# A minibinder for a Mesorhizobium DUF2285 protein

The starting design is a 64-residue minibinder that lays two helices against a largely helical surface of its target, a DUF2285 domain-containing protein from an unclassified Mesorhizobium.

Target sequence: MKPGLLEEVPWSDDSMTVYDKENYTIYLQILDACADNATIEEMAELILGIDPALEPVRARNAVRSHIDRANWMVTTGSKHLFAG

Starting design: LSAREIRRRQLIRMAARLQRVATDARRDLADLRRNPNATPEKIRQGEDYLEMLEEVVRGLRAQI

A model of the two together, with the target as the first chain:
Amino acid sequence: MKPGLLEEVPWSDDSMTVYDKENYTIYLQILDACADNATIEEMAELILGIDPALEPVRARNAVRSHIDRANWMVTTGSKHLFAG
Amino acid sequence: LSAREIRRRQLIRMAARLQRVATDARRDLADLRRNPNATPEKIRQGEDYLEMLEEVVRGLRAQI
């Protein structure tokens, strides 16, 4: 896995995290790859630096958690942060 | 298509997506500022989010 990345993305419903600020480009790469129909294995290896053959569970968990947070940040998170 | 051009097109797509997110966030922040129930802390959180989005857009475009 690339330095500084986590298998489980730190989660807050109320704010950006330090991880979000430092890794927002990773989220964009994940979302761009999803739009391009990349597989979980491709995203794990090419974006997160996890070998999906050696660590298949870690690869799947890391990609899923990054997809979930990336989607939250660009859709639900925007609305949640601004809900009064 | 060269590797450099593939990278450039990716940066353009990511910057365009994030610009749309930032445009929506700017509108949402303006709405939040007009909401009488909004707290200063909530407004500051929205401002921090928008500032981060704009900084990332600038960084992506600088790499194009």

On binder helix 1, R13 forms a salt bridge with target D32, while M14, R17 and L18 cover the patch around target L28. Binder V21 meets target V74. Binder A25, D28, L29 and L32 gather around target F82, and D28 also pairs with target K79.

On helix 2, binder K42 hydrogen-bonds to the backbone of target H80 and L81, and binder Y49 to that of target M73. Binder M52, L53 and V56 rest against target Y24.

All structures and binding effects here are computed, and none is measured. Each step makes one or more swaps in the incumbent, the best binder so far.

## Helix 2 and the surface around target Y24 and M73

Step 1. Would E51->R make a stronger or a weaker candidate for binding?

Prediction: Stronger, it seems, and the variant becomes the incumbent. The swap reverses a charge on helix 2, but neither side chain keeps in touch with the target, so the contacts do not explain the gain.

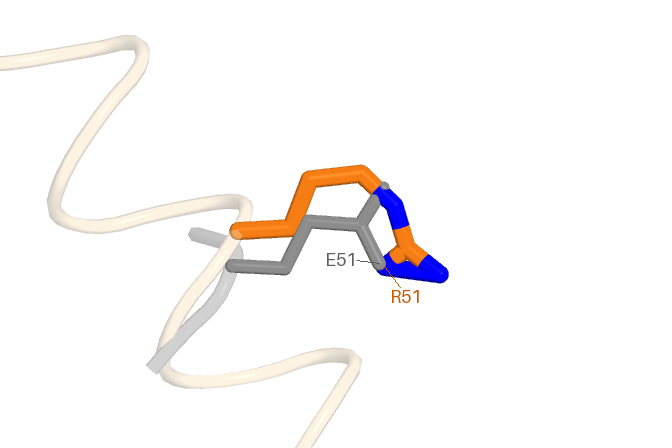
E51->R, with the old side chain gray and the new one orange; target residues, blue in close-ups, are too distant to appear here. In every panel, a dashed line is a polar contact in that particular model; some don't hold up in repeat predictions, and the text doesn't count them.

Step 2. Does L53->S leave binding unchanged?

Prediction: No, binding goes down, and L53 stays. Leucine on helix 2 lies against the ring of target Y24, which the small, polar serine hardly reaches. Lost nonpolar contact is the likely cost.

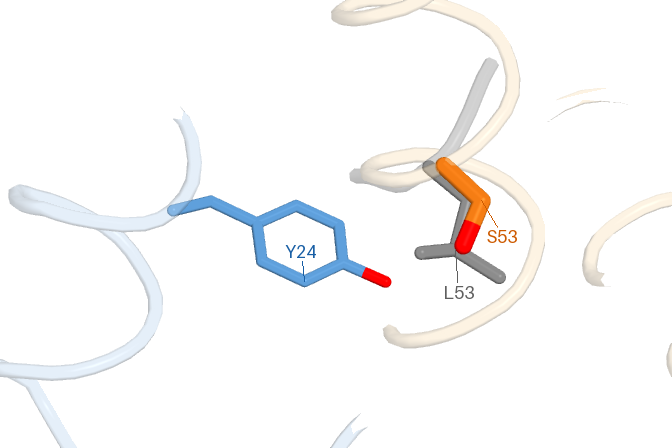
L53->S beside target Y24.

Step 3. Consider Y49->F. Does it raise, lower or preserve binding?

Prediction: Lowers it sharply, and the incumbent stands. Binder Y49 sits among target M16, M73, S78, L81 and F82. Phenylalanine lacks the hydroxyl that can bond to the M73 backbone, which may matter here, but the variant cannot be placed reliably on the target.

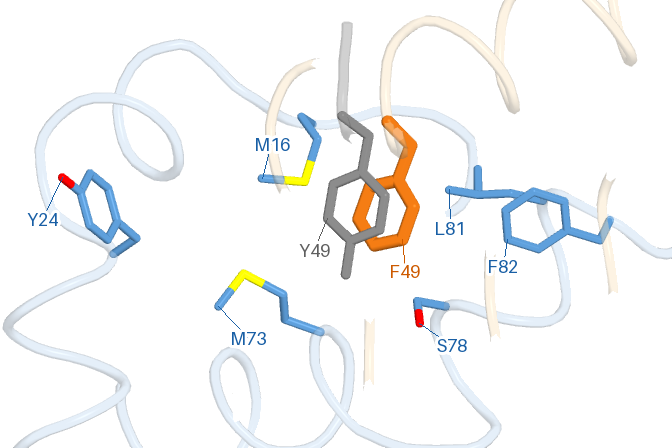
Y49->F with target M16, Y24, M73, S78, L81 and F82.

Step 4. Are A3->P, D24->E and V56->I together affinity-enhancing, affinity-reducing or affinity-neutral?

Prediction: Strongly affinity-enhancing, and all three enter the incumbent. On helix 1, D24 has no lasting partner, whereas the longer glutamate reaches target K79 to form a salt bridge. On helix 2, V56 only grazes target Y24, T25 and L28, while the larger isoleucine settles against Y24. Binder position 3 stays off the interface. Both firmer contacts plausibly help, but no swap can be credited alone.

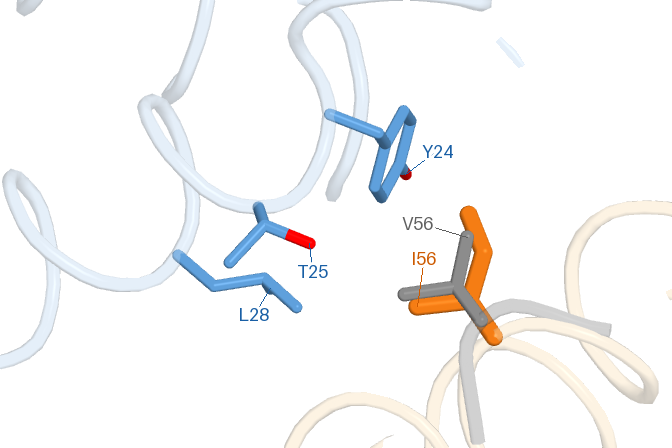
V56->I with target Y24, T25 and L28.

Step 5. What word describes the binding consequence of I12->L, E41->A and Y49->F?

Prediction: Decline, a large one, so none is kept. Binder positions 12 and 41 hold no steady contact before or after. Binder F49 retains the tyrosine's neighbours and adds target S78, but loses the hydrogen bond to target M73. That loss may contribute in this setting.

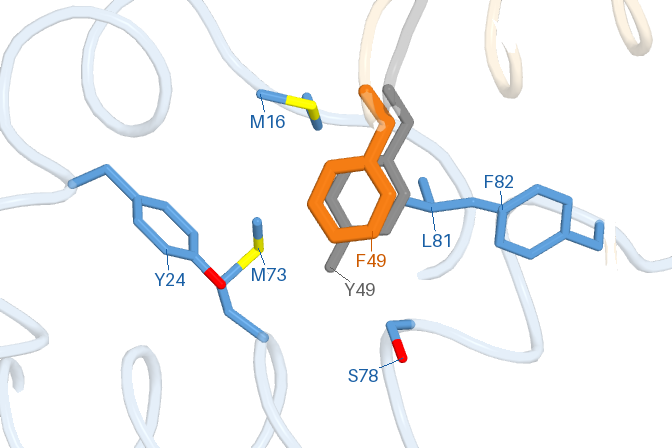
Y49->F amid target M16, M73, S78, L81 and F82.

## Both helices, from target L28 to F82

Step 6. Would L18->Q, L32->F and G46->N give a stronger or a weaker candidate?

Prediction: Much weaker, it seems, and the incumbent holds. Binder L18 lies against target Y24 and L28, binder L32 meets target F82, and binder G46 just brushes that ring. The variant has no dependable placement, so added polarity on a nonpolar patch and crowding near F82 are only possible causes.

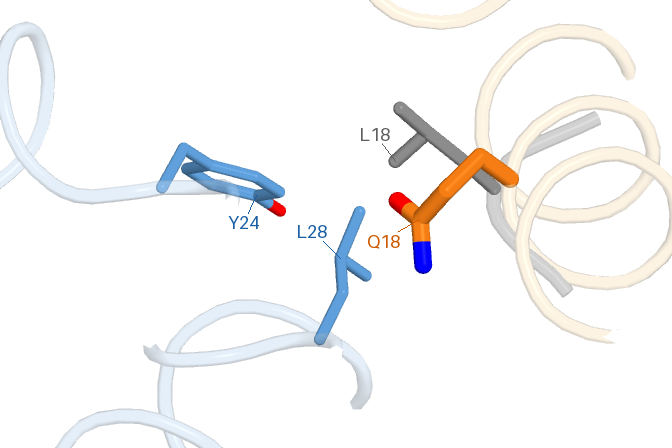
L18->Q near target Y24 and L28, with the variant laid onto the earlier design's pose.

Step 7. Do A25->L, L29->M and L53->F leave binding unchanged?

Prediction: No, binding goes far down, and the swaps are dropped. Binder L25 and M29 still meet target F82, and L25 adds target S78, but binder position 53 leaves target Y24 for V74. The binder shifts, its R7 now engaging target D32 and D36 and its L11 meeting target A35. Meanwhile binder R13 loses target D32, and binder M14 loses target L28 and Q29. The extra bulk may force this rearrangement.

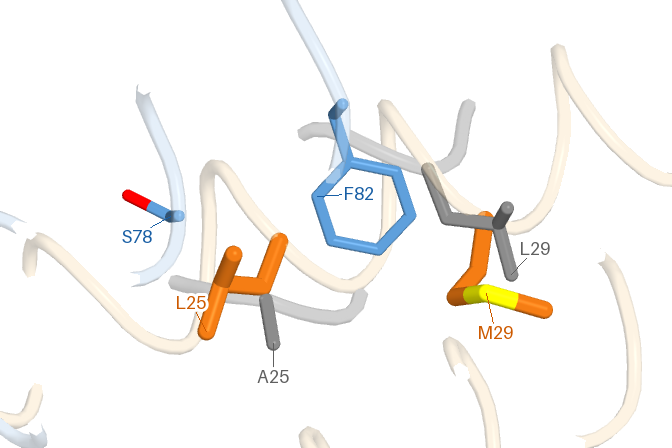
A25->L and L29->M with target S78 and F82.

Step 8. Consider E24->R, L53->M and L60->R. Do they raise, lower or preserve binding?

Prediction: They lower it greatly and are set aside. Binder R24 cannot pair with the like-charged target K79 and only skims T75 and S78. Binder M53 gives up target Y24 for faint contact with M73 and V74. Binder R60 bonds to the backbone of target L28, a residue the leucine merely grazes, and pairs with target D32.

The pose moves, and binder R13 and M14 again lose their partners. New contacts from binder R7, L18 and D48 to target D36, V74 and K21, respectively, apparently do not compensate.

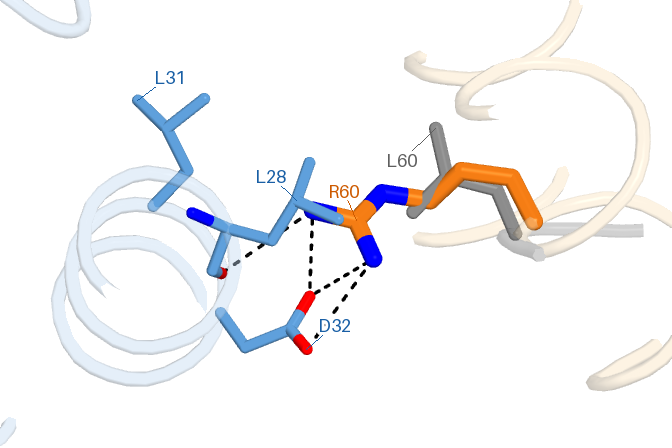
L60->R with target L28, L31 and D32, the old binder laid onto the new pose.

Step 9. Is L53->F with I56->P affinity-enhancing, affinity-reducing or affinity-neutral?

Prediction: Strongly affinity-reducing, so the incumbent remains. Both positions leave target Y24, the phenylalanine for target M73 and V74 and the proline for target L28. Binder L18 also loses target Y24, binder M14 loses target Q29, and the bridge from binder E24 to target K79 breaks. Proline may distort helix 2, though its effect cannot be separated from the phenylalanine's.

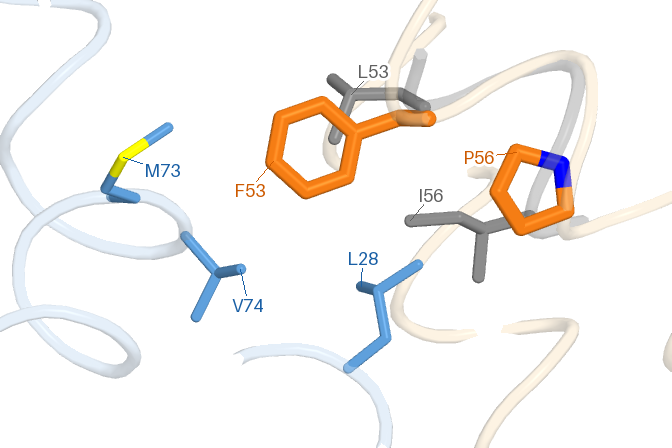
I56->P and L53->F with target L28, M73 and V74, the old binder laid onto the new pose.

## Around target M73, K79 and F82

Step 10. What is the binding consequence of Y49->F alone in the present incumbent?

Prediction: Decline, and a steep one, so the swap is rejected. The ring still lies among target M16, M73, L81 and F82 and gains S78, but the bond to the M73 backbone is gone. With the rest of this binder unchanged, the hydroxyl appears important.

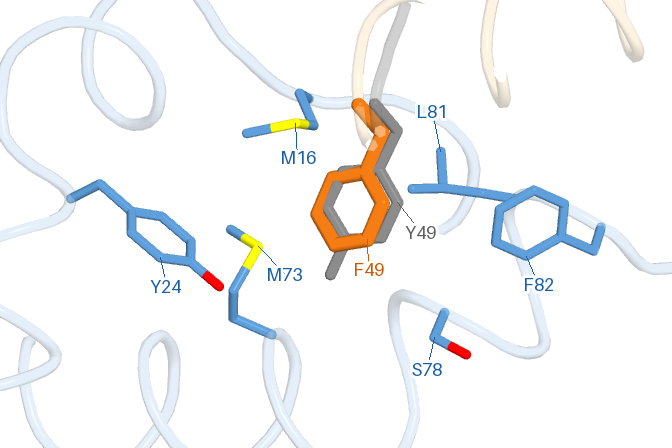
Y49->F surrounded by target M16, M73, S78, L81 and F82.

Step 11. Would D28->R, N35->E and K42->F make a stronger or a weaker candidate?

Prediction: Far weaker, it seems, and nothing carries forward. In the incumbent, binder D28 pairs with target K79, binder loop residue N35 brushes target G84, and binder K42 bonds to the backbone of target H80 and L81. Arginine could repel K79, and a phenylalanine side chain cannot donate those bonds. The variant's pose is too uncertain to confirm either idea.

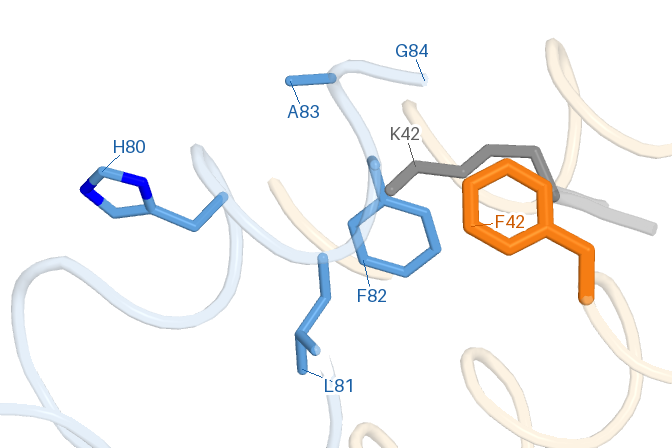
K42->F beside target H80, L81, F82, A83 and G84.

Step 12. Does D28->E leave binding unchanged?

Prediction: No, binding drops a long way, and aspartate stays. Glutamate keeps the charge and the contact with target F82, yet both it and binder E24 end up without a salt bridge to target K79. The longer side chain probably upsets the geometry around that lysine.

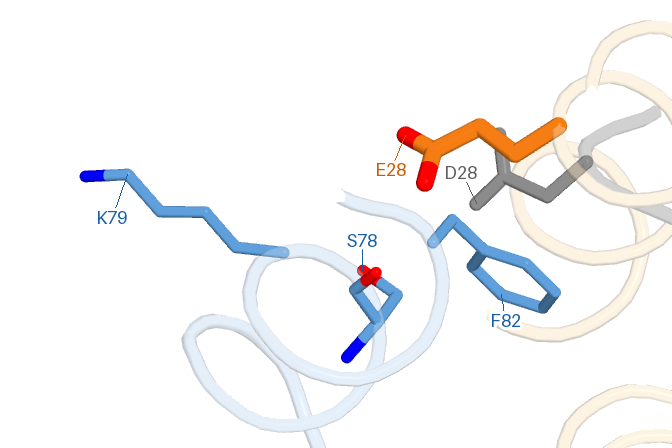
D28->E with target S78, K79 and F82.

Step 13. Consider L29->F, K42->V and L53->I. Do they raise, lower or preserve binding?

Prediction: They lower it severely, leaving the incumbent in place. Binder L29 and K42 originally meet target F82, and binder L53 meets target Y24. Valine cannot reproduce the lysine's bonds to the target backbone, and the other swaps reshape nonpolar contacts. No trustworthy pose emerges, so the cause stays open.

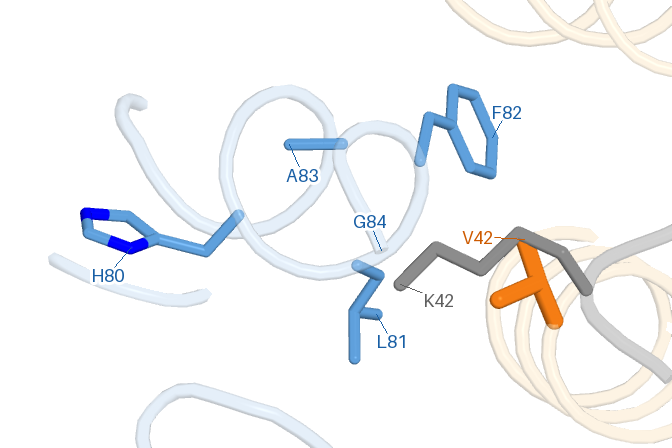
K42->V next to target H80, L81, F82, A83 and G84.

Step 14. Is L18->A with Y49->F affinity-enhancing, affinity-reducing or affinity-neutral?

Prediction: Affinity-enhancing, and both swaps join the incumbent. On helix 1, A18 lets go of target Y24 but keeps target L28, which binder R17 now also touches. Binder F49 has the same neighbours as in step 10, again without the hydrogen bond.

Only L18->A separates this variant from that one, so it accounts for the reversal. Perhaps the smaller residue lets the helices settle in a way that suits phenylalanine, though the contacts do not establish this. Alanine's effect alongside Y49 is untested.

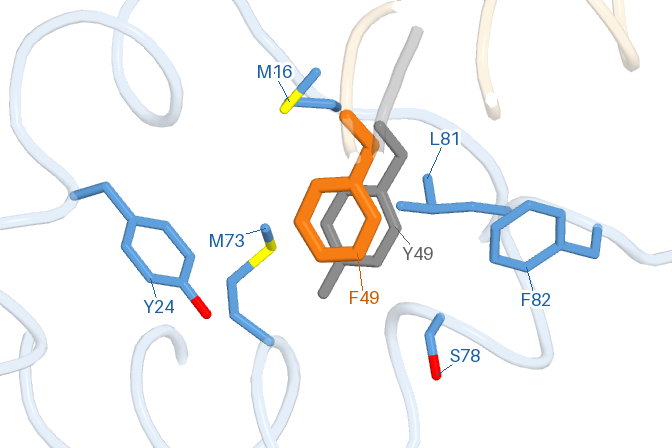
Y49->F among target M16, Y24, M73, S78, L81 and F82.

## Along the interface, from target D32 to G84

Step 15. What word sums up the binding consequence of R13->F, M14->Q and A25->S?

Prediction: Decline, by a wide margin, and these helix 1 swaps are discarded. Uncharged F13 cannot form a salt bridge and scarcely meets target D32. Binder Q14 keeps target L28 and Q29, and binder S25 keeps target F82, though both are more polar than before. Elsewhere, binder E24 loses target K79, and binder F49 trades target S78 for Y24. The broken salt bridges are plausible contributors.

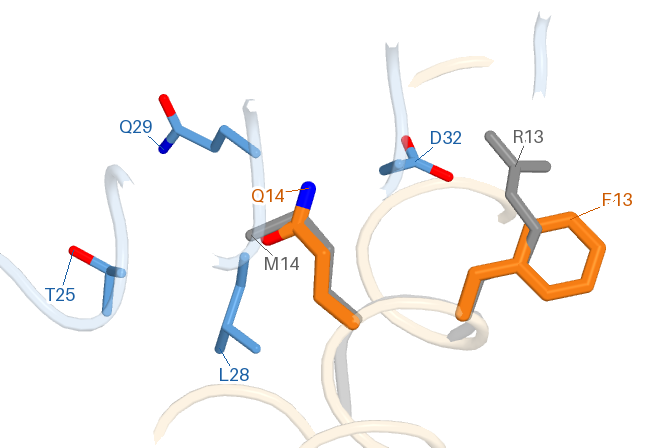
M14->Q and R13->F with target T25, L28, Q29 and D32.

Step 16. Would A25->S, A38->L and I56->V give a stronger or a weaker candidate?

Prediction: Neither; it seems about equivalent, and the incumbent stays. Binder S25 still meets target F82, and binder V56 still meets target Y24. Loop position 38 loses a faint touch on target G84, while binder K42 and M52 no longer rest on target L81 and M16, respectively. Since serine is tolerated here, it is a less likely culprit in step 15.

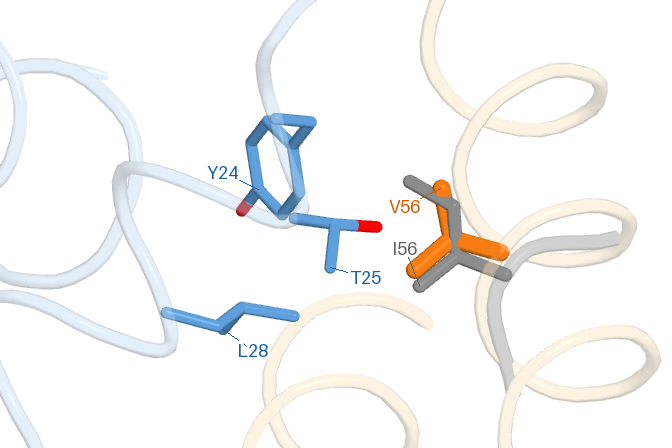
I56->V near target Y24, T25 and L28.

Step 17. Do D28->L, L29->V and F49->K leave binding unchanged?

Prediction: No, binding goes down, so none is adopted. Binder positions 28 and 29 both come away from target F82. Binder K49 bonds to the backbone of target M73 but gives up the ring's broad packing. Binder E24 also loses target K79, and binder K42 loses its bonds to target D14 and H80. Regaining the M73 bond apparently cannot offset all this.

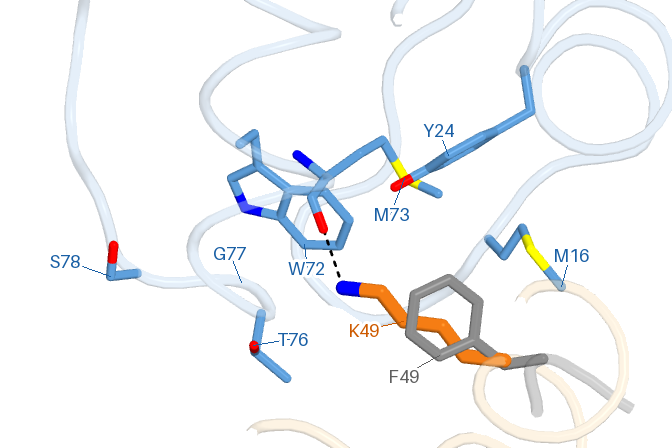
F49->K with target M16, Y24, W72, M73 and S78.

Step 18. Consider R13->L. Does it raise, lower or preserve binding?

Prediction: Lowers it, and R13 is retained. Leucine only grazes target D32, where arginine forms a salt bridge. Binder R9 picks up a bridge to target D36, but this seems an inadequate substitute.

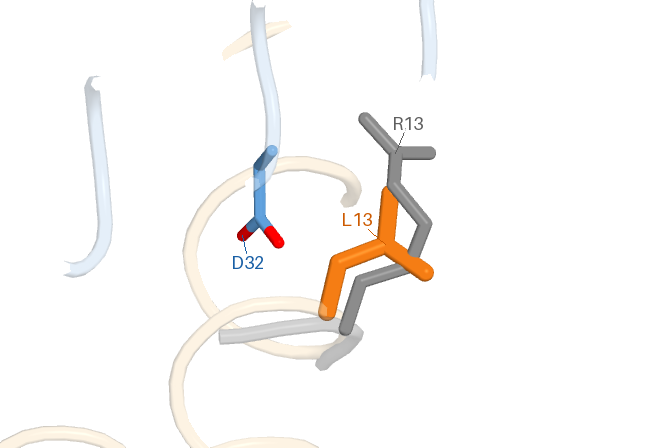
R13->L beside target D32.

## The whole interface

The best design overall comes from step 14. It carries A3->P, L18->A, D24->E, Y49->F, E51->R and V56->I, and is predicted to bind far better than the start, with a confidently modelled interface.

Final design: LSPREIRRRQLIRMAARAQRVATEARRDLADLRRNPNATPEKIRQGEDFLRMLEEIVRGLRAQI

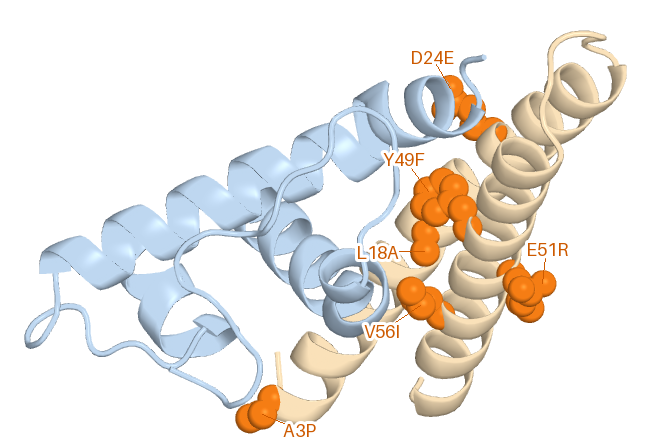
The final complex, with the target pale blue, the binder pale orange and side chains that differ from the start as orange spheres.

What does this target want from a binder? The predictions favor a nonpolar face with well-placed charges beside it. On helix 1, that means arginine at 13 for target D32 and glutamate at 24 for target K79. Aspartate is preferred over glutamate at binder position 28, although in the final design it rests on target F82 without a salt bridge. On helix 2, binder K42 and Q45 supply hydrogen bonds to the target backbone around D14, H80 and L81.

The favored packing places binder M14, R17 and A18 against target L28, and binder V21 against target V74. A small residue at 25 and leucines at 29 and 32 surround target F82, while binder M52, L53 and isoleucine or valine at 56 cover target Y24. Binder position 49 does best with a ring, and which ring depends on context: tyrosine is preferred with L18, while phenylalanine does well with A18.

The predictions argue against serine at 53 and against removing the charge at 13. Less certainly, because these swaps come in groups, they also disfavor positive charge facing target K79, nonpolar residues at 42, phenylalanine or methionine at 53, and proline at 56.